User: Here is the target, a bacterial HicB family antitoxin from a type II toxin-antitoxin system: MRYKYTAKYTKIPSGYMGQIIEWQEVITEGKSLRECRFLLEDALNEMILAYQQQGKTIPLNDEDIIETLSIEVA

And here is the starting antibody Fv: VH: DVQLVESGGGLVQPGGSRKLSCAASGFTSSIRHMHWVRQAPEMGLEWVAYISYDGSDKYYGDTVKGRFTISRDNPKNTLFLQMTSLRSEDTAMYYCARNYSVSGGRFGGMAYWGQGTSVTVSS VL: NIMLTQSPSSLAVSAGERVTMSCKSTQSLFHKYFNLNLLAWYQQKPGQSPKLLIYWASFQASGVPDRFTGSGSGTDFTLTINSVQPEDLAVYYCHQSYDLHTFGGGTKLEIK

Predicted structure:
């Protein structure tokens, strides 16, 4: 089963901090954005598996749509 | 199911050396930051060392810095603590621990703990 | 070096009572980029390994009963057990991860 989550990345002195907006317990840091993204996905996968094993309700984003618009100006 | 199993403890003389192992199973340890934490008899918990998921960062508590080395073998899902110049105050139960499912590095709680391996430093 | 002072060092209560215990840090544990207080609580029952109860001051770890709650910020933190059960007999440790790692000295909880 696949769910959509929203990741927020913030530049910090040690690199980047990443957090899942819908599930604020899922947070990580990395030395680069690529590393931070990798570690955040790993944390998210492990939290999903842990909650499934315990029968806990997994937080979902079913209501919100967040979109980044890319606009080119002449 | 995450499982951590320490081994390699025992009796050792002051000034001696000992290498502890921690075997991880369940989830791969190659993705997770790891710690050693010790507890002297009848005492509280003391953080000993940290290693990042890829081994690129290592940090040590002041009481062991320069004497202990943390390392990992990710293909074998094994964490190590090499101890040298052992002292009587190093006598403790040694636990390996893994951060809770957030890989926020050293900032998360330690959610998974082994049963510990005992090291006794005595002449 | 961040030091954590737990109080009381021990206490004894009857089952069903509400218990609070304190952890005080020599400096703030608030991480401005994470917007979180980097403090955790552990339970260690006799003869057992520690078990994570609370992380980031107030987030309950998976599988922990609802009667355990954490609160506080900055330098002052509290673990609360709303209705103590006989199986809660343990030593409770706080742990900071703001600058390396430090554990408090523990609070021993006994059930009458």
């Amino acid at each position: 089963m696949r769910y959509k989550y929203t990741a927020k990345y913030t530049k910090i002195p040690s690199g980047y901090m990443g957090q899942i907006i819908e599930w604020q317990e899922v947070i990580t840091e990395g030395k680069s954005l690529r590393e931070c993204r990798f570690l955040l996905e790993d944390a998210l996968n492990e939290m999903i598996l842990a909650y499934q094993q315990q029968g806990k309700t997994i937080p979902l984003n079913d209501e919100d749509i967040i979109e980044t618009l890319s606009i080119e100006v002449a | 199911d995450v499982q951590l199993v320490e081994s390699g403890g025992g009796l050792v003389q002051p000034g001696g050396s000992r290498k502890l192992s921690c075997a991880a199973s369940g989830f791969t340890s190659s993705i997770r930051h790891m710690h050693w934490v010790r507890q002297a008899p009848e005492m509280g918990l003391e953080w000993v060392a940290y290693i990042s998921y890829d081994g690129s960062d290592k940090y040590y508590g002041d009481t062991v810095k320069g004497r202990f080395t943390i390392s990992r073998d990710n293909p074998k899902n094994t964490l190590f603590l090499q101890m040298t110049s052992l002292r009587s105050e190093d006598t403790a139960m040694y636990y390996c621990a893994r951060n809770y499912s957030v890989s926020g590095g050293r900032f998360g709680g330690m959610a998974y703990w082994g049963q510990g391996t005992s090291v006794t430093v005595s002449s | 070096n961040i030091m954590l002072t737990q109080s009381p060092s021990s206490l004894a209560v009857s089952a069903g009572e509400r218990v609070t215990m304190s952890c005080k840090s020599t400096q703030s544990l608030f991480h401005k980029y994470f917007n979180l207080n980097l403090l955790a609580w552990y339970q260690q029952k006799p003869g057992q390994s520690p078990k994570l109860l609370i992380y980031w001051a107030s987030f309950q770890a998976s599988g922990v009963p609802d009667r355990f709650t954490g609160s506080g910020s900055g330098t002052d933190f509290t673990l609360t057990i709303n209705s103590v059960q006989p199986e809660d007999l343990a030593v409770y440790y706080c742990h900071q991860s703001y600058d390396l790692h430090t554990f408090g000295g523990g609070t021993k909880l006994e059930i009458k």

Where do they meet?

Advisor: The site spans a helical face from Glu35 to Gln54, strand residues Met17 and Ile27 to Glu29, and loop residues including Ile12, Glu25 and Lys31. It mixes acidic side chains with hydrophobic patches. All structures and binding outcomes here are predictions, with no measurements behind them.

Numbering runs sequentially along each chain. Antibody residues carry VH or VL, and unprefixed residues are the target's.

User: What happens with VH Tyr53→Ile, VH Tyr100→Phe and VH Gly104→Asp?

Advisor: Predicted binding is weaker, so the start remains the parent sequence, the best design so far. VH Tyr53 hydrogen-bonds to Glu35 and rests against Leu39, whereas isoleucine only grazes Leu39. VH Asp104 gives up a backbone hydrogen bond to Ile27 and puts negative charge near Glu29. These costs probably outweigh the closer packing of VH Phe100 against Met47 and Ala50.

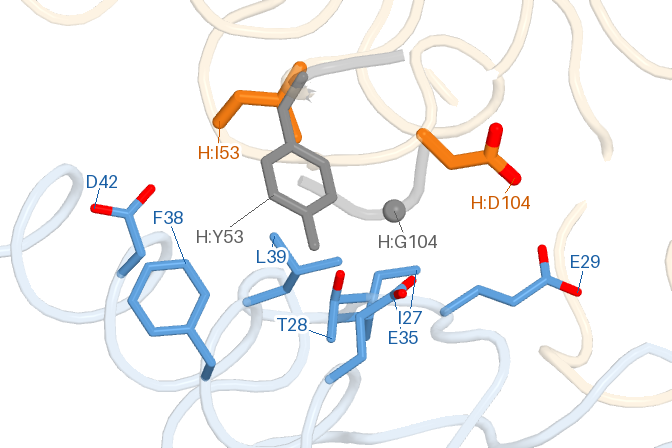
VH Tyr53→Ile and VH Gly104→Asp, with old side chains gray, new ones orange, and target residues including Ile27, Glu29 and Glu35 blue. Only one of the repeated predictions is pictured each time, with dashes for its possible hydrogen bonds; a bond that most other predictions lack is treated as absent in the text.

User: What about VH Val102→Tyr, VL Tyr33→Trp and VL Tyr55→Phe?

Advisor: Expected affinity is about the same, and the parent sequence stays. VH Tyr102 settles against Glu25, Val26 and Met47, and VL Trp33 adds Thr10, while VL Phe55 loses a faint contact with Glu25. The larger rings reach more surface without an evident net benefit.

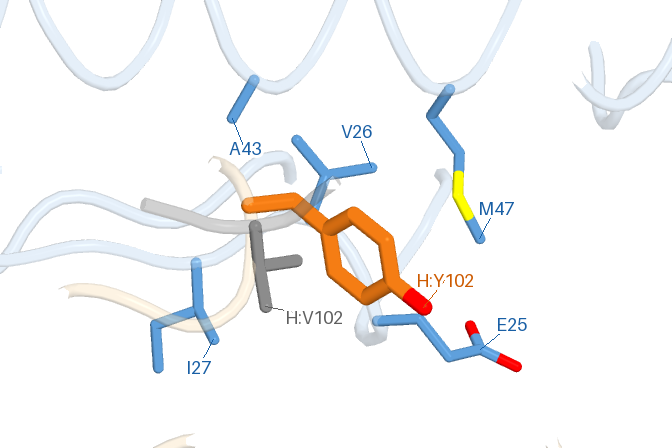
VH Val102→Tyr near target Glu25, Val26 and Met47.

User: And VH Ser101→Pro alone?

Advisor: Predicted binding hardly changes, so it is not kept. Serine only brushes Ala43 and Glu46, while proline sits against Glu46 and Met47, but that closer fit seems insufficient by itself.

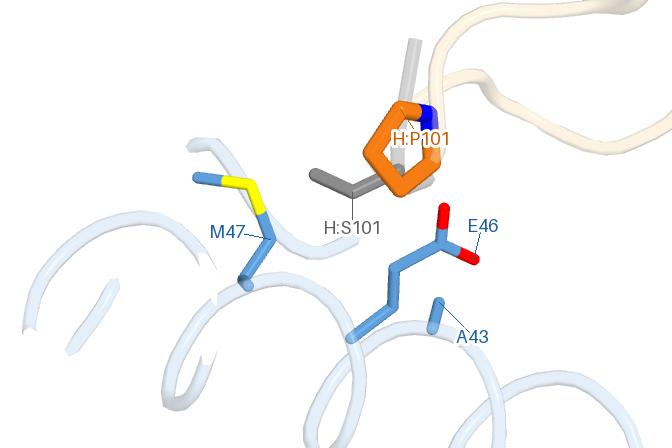
VH Ser101→Pro beside target Ala43, Glu46 and Met47.

User: What if VH Ser101→Pro comes with VH Val102→Thr and VL Ser62→Val?

Advisor: This combination is expected to enhance affinity and becomes the parent sequence. VH Pro101 meets Ala43, Glu46 and Met47, and VH Thr102 turns valine's glancing contacts into packing against Glu25, Val26 and Met47. VL Val62 trades a hydrogen bond to Gln54 for contact with Ala50, Tyr51 and Gln54. Covering these largely nonpolar surfaces plausibly helps, though no single mutation can take the credit.

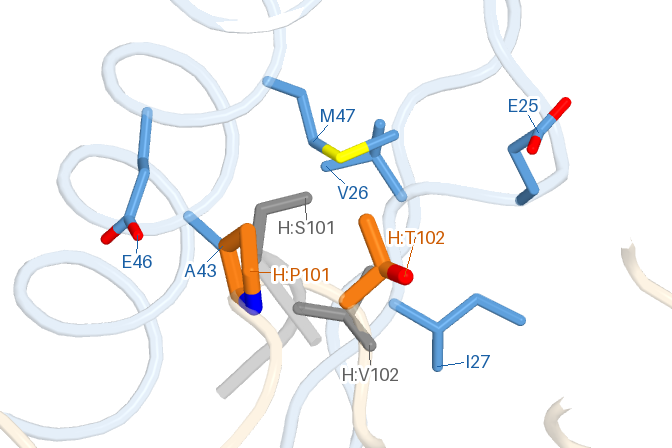
VH Ser101→Pro and VH Val102→Thr with target Glu25, Val26, Glu46 and Met47.

User: How does VH Thr28→Ile fare?

Advisor: It is predicted to bind about as well and is set aside. Isoleucine firms up a marginal contact with Leu49, while VL Phe34 loses its contact with Glu29.

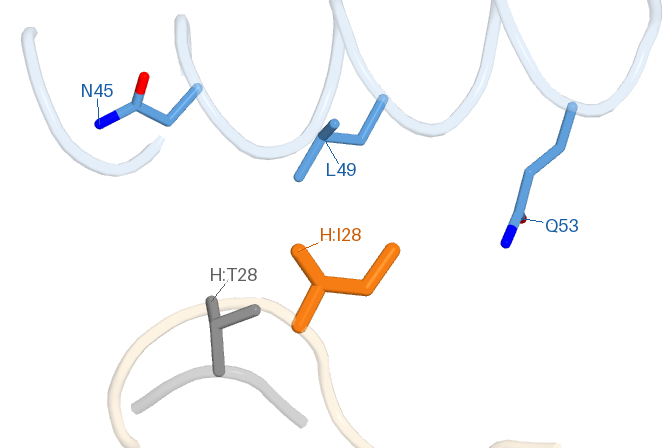
VH Thr28→Ile near target Leu49.

User: Suppose the round is VH Ile31→Tyr, VH Pro101→Trp and VH Arg106→Tyr?

Advisor: That design is predicted to bind worse and is dropped. Tyrosine cannot replace the salt bridge from VH Arg106 to Glu29. VH Tyr31 keeps Phe38 but loses Asp42, and VH Trp101 loses Glu46. VH Tyr100 and VH Thr102 also come away from Met47, perhaps crowded out by the tryptophan.

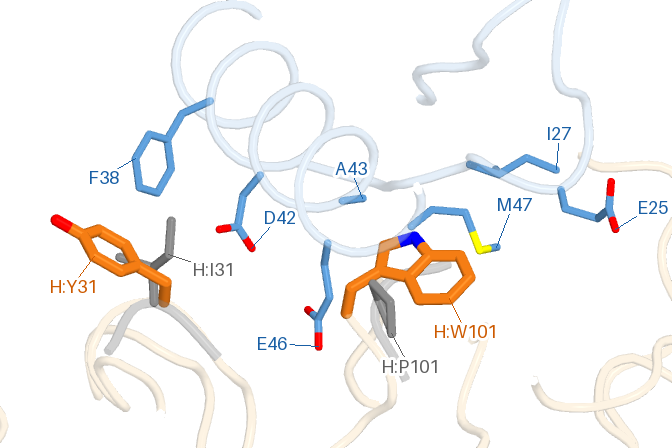
VH Pro101→Trp and VH Ile31→Tyr with target Phe38, Asp42, Glu46 and Met47.

User: And VH Tyr53→His, VH Pro101→Glu and VH Arg106→Asn?

Advisor: They are expected to reduce affinity, so the parent sequence stands. VH His53 preserves the Glu35 hydrogen bond but loses packing against Glu35 and Phe38. VH Glu101 leaves Ala43 and Met47 while staying beside acidic Glu46, and VH Asn106 forfeits the Glu29 salt bridge. Both charge changes seem ill suited to this acidic surface.

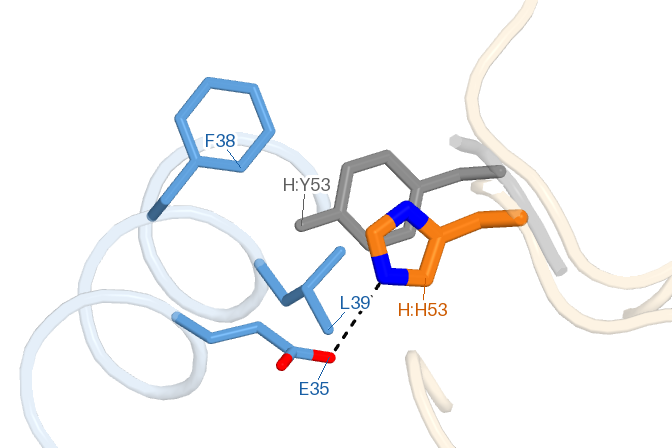
VH Tyr53→His beside target Glu35, Phe38 and Leu39.

User: What does VH Ala111→Gly do?

Advisor: Predicted binding is stronger, and the mutation is carried forward. Neither residue touches the target consistently, so the effect looks indirect. VH Arg106 gains a backbone hydrogen bond to Glu29, and VH Tyr112 gains a hydrogen bond to Glu46. Glycine's flexibility may let CDR-H3 settle differently.

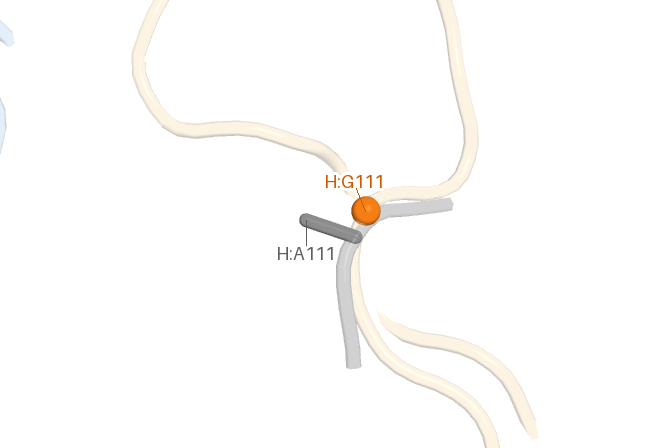
VH Ala111→Gly, with no target residue close enough to show.

User: How about VH Ile31→Ala?

Advisor: Expected affinity is essentially unchanged, so isoleucine stays. Alanine still meets Asp42 and also contacts Phe38, suggesting that bulk is unnecessary here. Elsewhere, the bond from VH Tyr112 to Glu46 disappears.

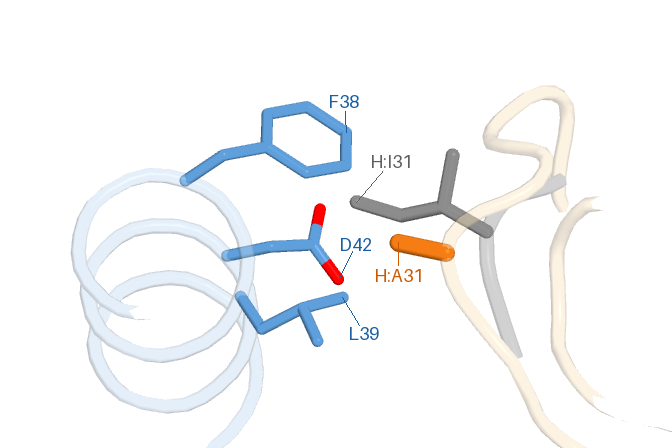
VH Ile31→Ala near target Phe38 and Asp42.

User: What comes of VH Ile31→Val, VH Tyr53→Asn and VH Arg106→Glu?

Advisor: Weaker binding is predicted, and none is kept. VH Val31 fits against Phe38, Leu39 and Asp42, but VH Asn53 loses tyrosine's packing and its hydrogen bond to Glu35. VH Glu106 loses both the salt bridge and the backbone bond to Glu29, which may now repel it.

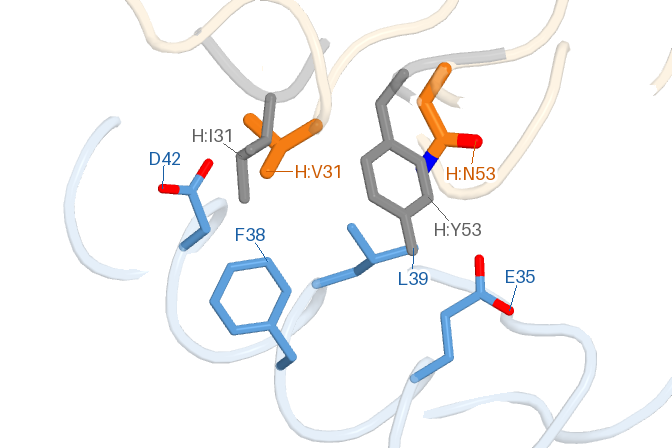
VH Tyr53→Asn and VH Ile31→Val with target Glu35, Phe38, Leu39 and Asp42.

User: And VL Tyr33→Leu?

Advisor: Predicted binding is similar, leaving the parent sequence in place. The side chain's contacts move from Ile12 and Pro13 to Thr10 and Met17. VH Thr102 gains a backbone hydrogen bond with Ile27, while VL Val62 loses Ala50, in what looks like an even exchange.

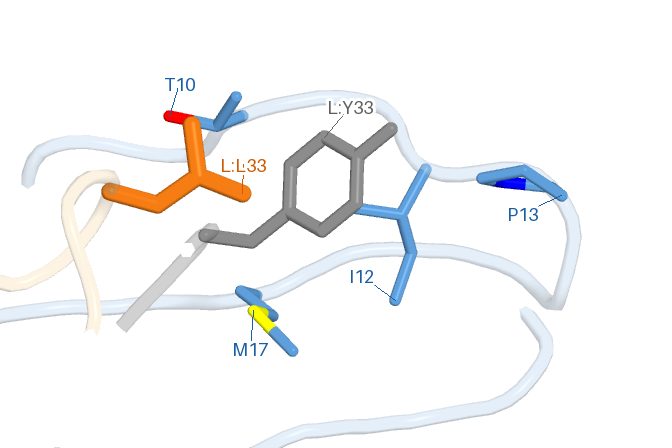
VL Tyr33→Leu among target Thr10, Ile12, Pro13 and Met17.

User: What is the effect of VH Gly104→Lys?

Advisor: Little change in affinity is expected, and glycine stays. In the parent sequence it only skims Ile27 to Glu29, whereas lysine forms salt bridges with Asp42 and Glu46. However, VH Arg32 loses its bridges to those same residues, so one cation apparently just replaces another.

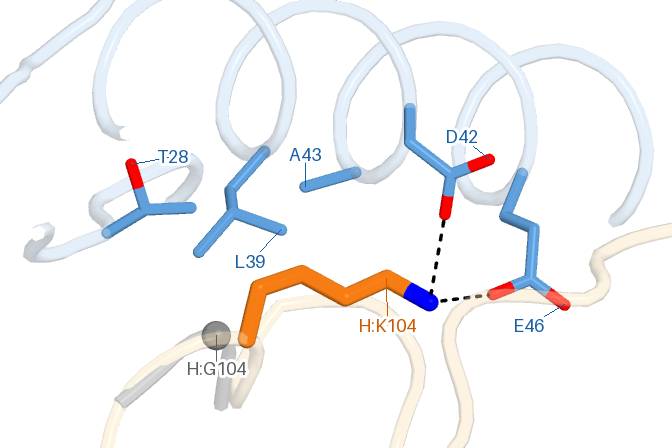
VH Gly104→Lys with target Thr28, Asp42 and Glu46.

User: How do VH Thr28→Val, VH Gly104→Ala and VH Gly105→Ser compare?

Advisor: This round leaves predicted binding about level and is not adopted. VH Val28 gains packing against Glu46 and Leu49, and VH Ser105 against Thr28 and Glu29, while VH Ala104 makes only light contact. Losses may offset this: VH Tyr53 leaves Phe38, and Glu29 loses VH Phe107 and its backbone bond with VH Arg106.

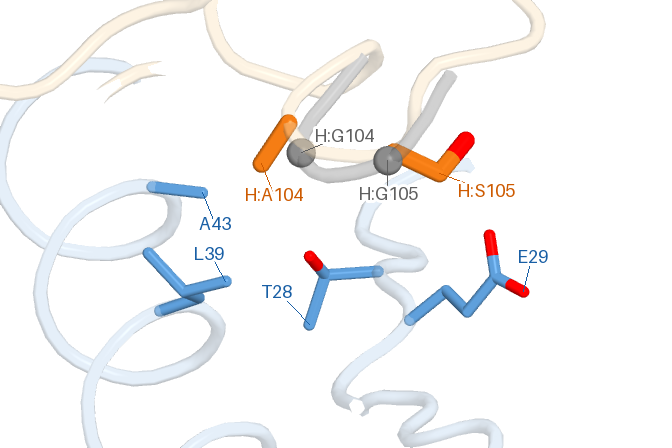
VH Gly104→Ala and VH Gly105→Ser near target Thr28 and Glu29.

User: What about VH Arg32→His, VH Tyr100→Leu and VL Val62→Ser?

Advisor: The trio is expected to reduce affinity and is discarded. VH His32 loses the salt bridges to Asp42 and Glu46, and VH Leu100 loses Met47. VL Ser62 recovers its Gln54 hydrogen bond at the expense of valine's packing. All three remove contacts with the helical face, so their shares cannot be separated.

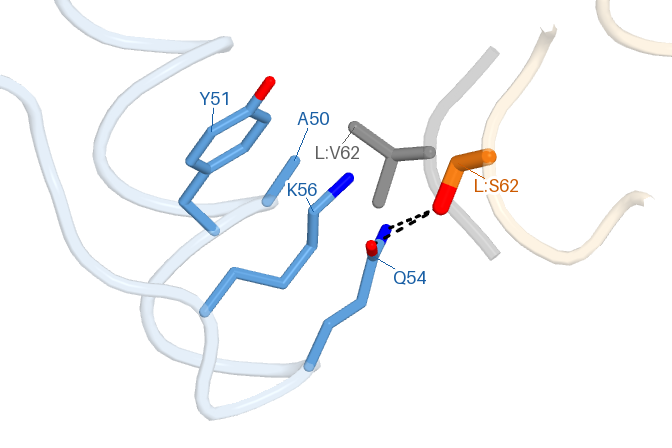
VL Val62→Ser beside target Ala50, Tyr51 and Gln54.

User: And VH Ile31→Ala, VH Arg32→Lys and VL Tyr33→Asp?

Advisor: This design is predicted to bind better and becomes the parent sequence. VH Lys32 retains both salt bridges, and VH Ala31, neutral on its own, lies against Phe38 and Asp42. VL Asp33 loses Pro13 but keeps Ile12, which VL Phe34 now reaches too. These modest shifts do not clearly explain the gain.

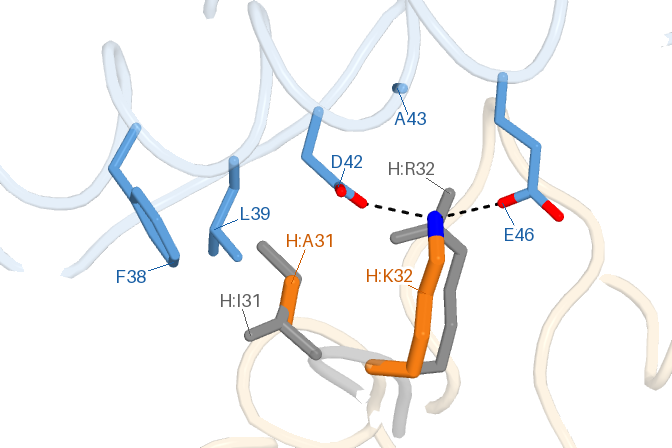
VH Arg32→Lys and VH Ile31→Ala with target Phe38, Asp42 and Glu46.

User: Which design is best overall?

Advisor: That latest one, predicted to bind far better than the start: VH: DVQLVESGGGLVQPGGSRKLSCAASGFTSSAKHMHWVRQAPEMGLEWVAYISYDGSDKYYGDTVKGRFTISRDNPKNTLFLQMTSLRSEDTAMYYCARNYPTSGGRFGGMGYWGQGTSVTVSS VL: NIMLTQSPSSLAVSAGERVTMSCKSTQSLFHKDFNLNLLAWYQQKPGQSPKLLIYWASFQAVGVPDRFTGSGSGTDFTLTINSVQPEDLAVYYCHQSYDLHTFGGGTKLEIK

It carries VH Ile31→Ala, VH Arg32→Lys, VH Ser101→Pro, VH Val102→Thr, VH Ala111→Gly, VL Tyr33→Asp and VL Ser62→Val.

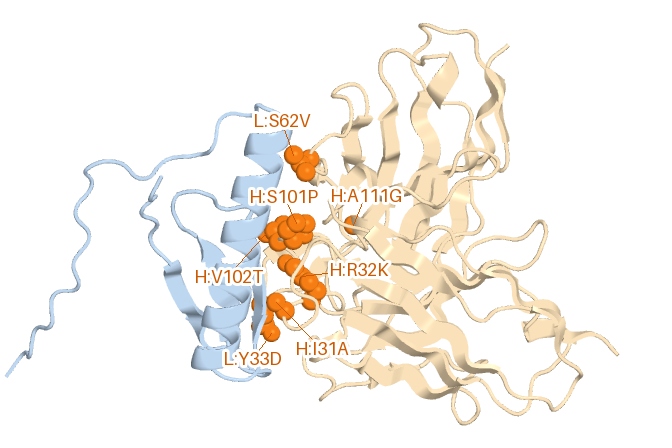
The final complex, with the target pale blue, the antibody pale orange and mutated side chains as orange spheres.

User: So what does this target want from a binder?

Advisor: The predictions favor complementary charges: VH Lys32 facing Asp42 and Glu46, VH Arg98 facing Glu46, VH Arg106 facing Glu29, and VH Asp57 facing Lys31. They also favor aromatic cover, with VH Tyr53 over Phe38 and Leu39 while bonding to Glu35, VH Tyr100 on Met47, and VL Phe34 and VL Trp56 around Ile27.

Compact residues complete the fit: alanine at VH 31, proline and threonine at VH 101 and 102 beside Met47, and valine at VL 62 beside Ala50 and Tyr51. Glycine at VH 111, away from the target, is the only mutation predicted to help alone.

The predictions argue against replacing VH Tyr53, removing the positive charge at VH 32 or 106, adding acids at VH 101 or 104, and placing tryptophan at VH 101, though each warning comes from combined mutations. Extra contacts often bring no predicted gain, particularly when existing ones are lost in exchange.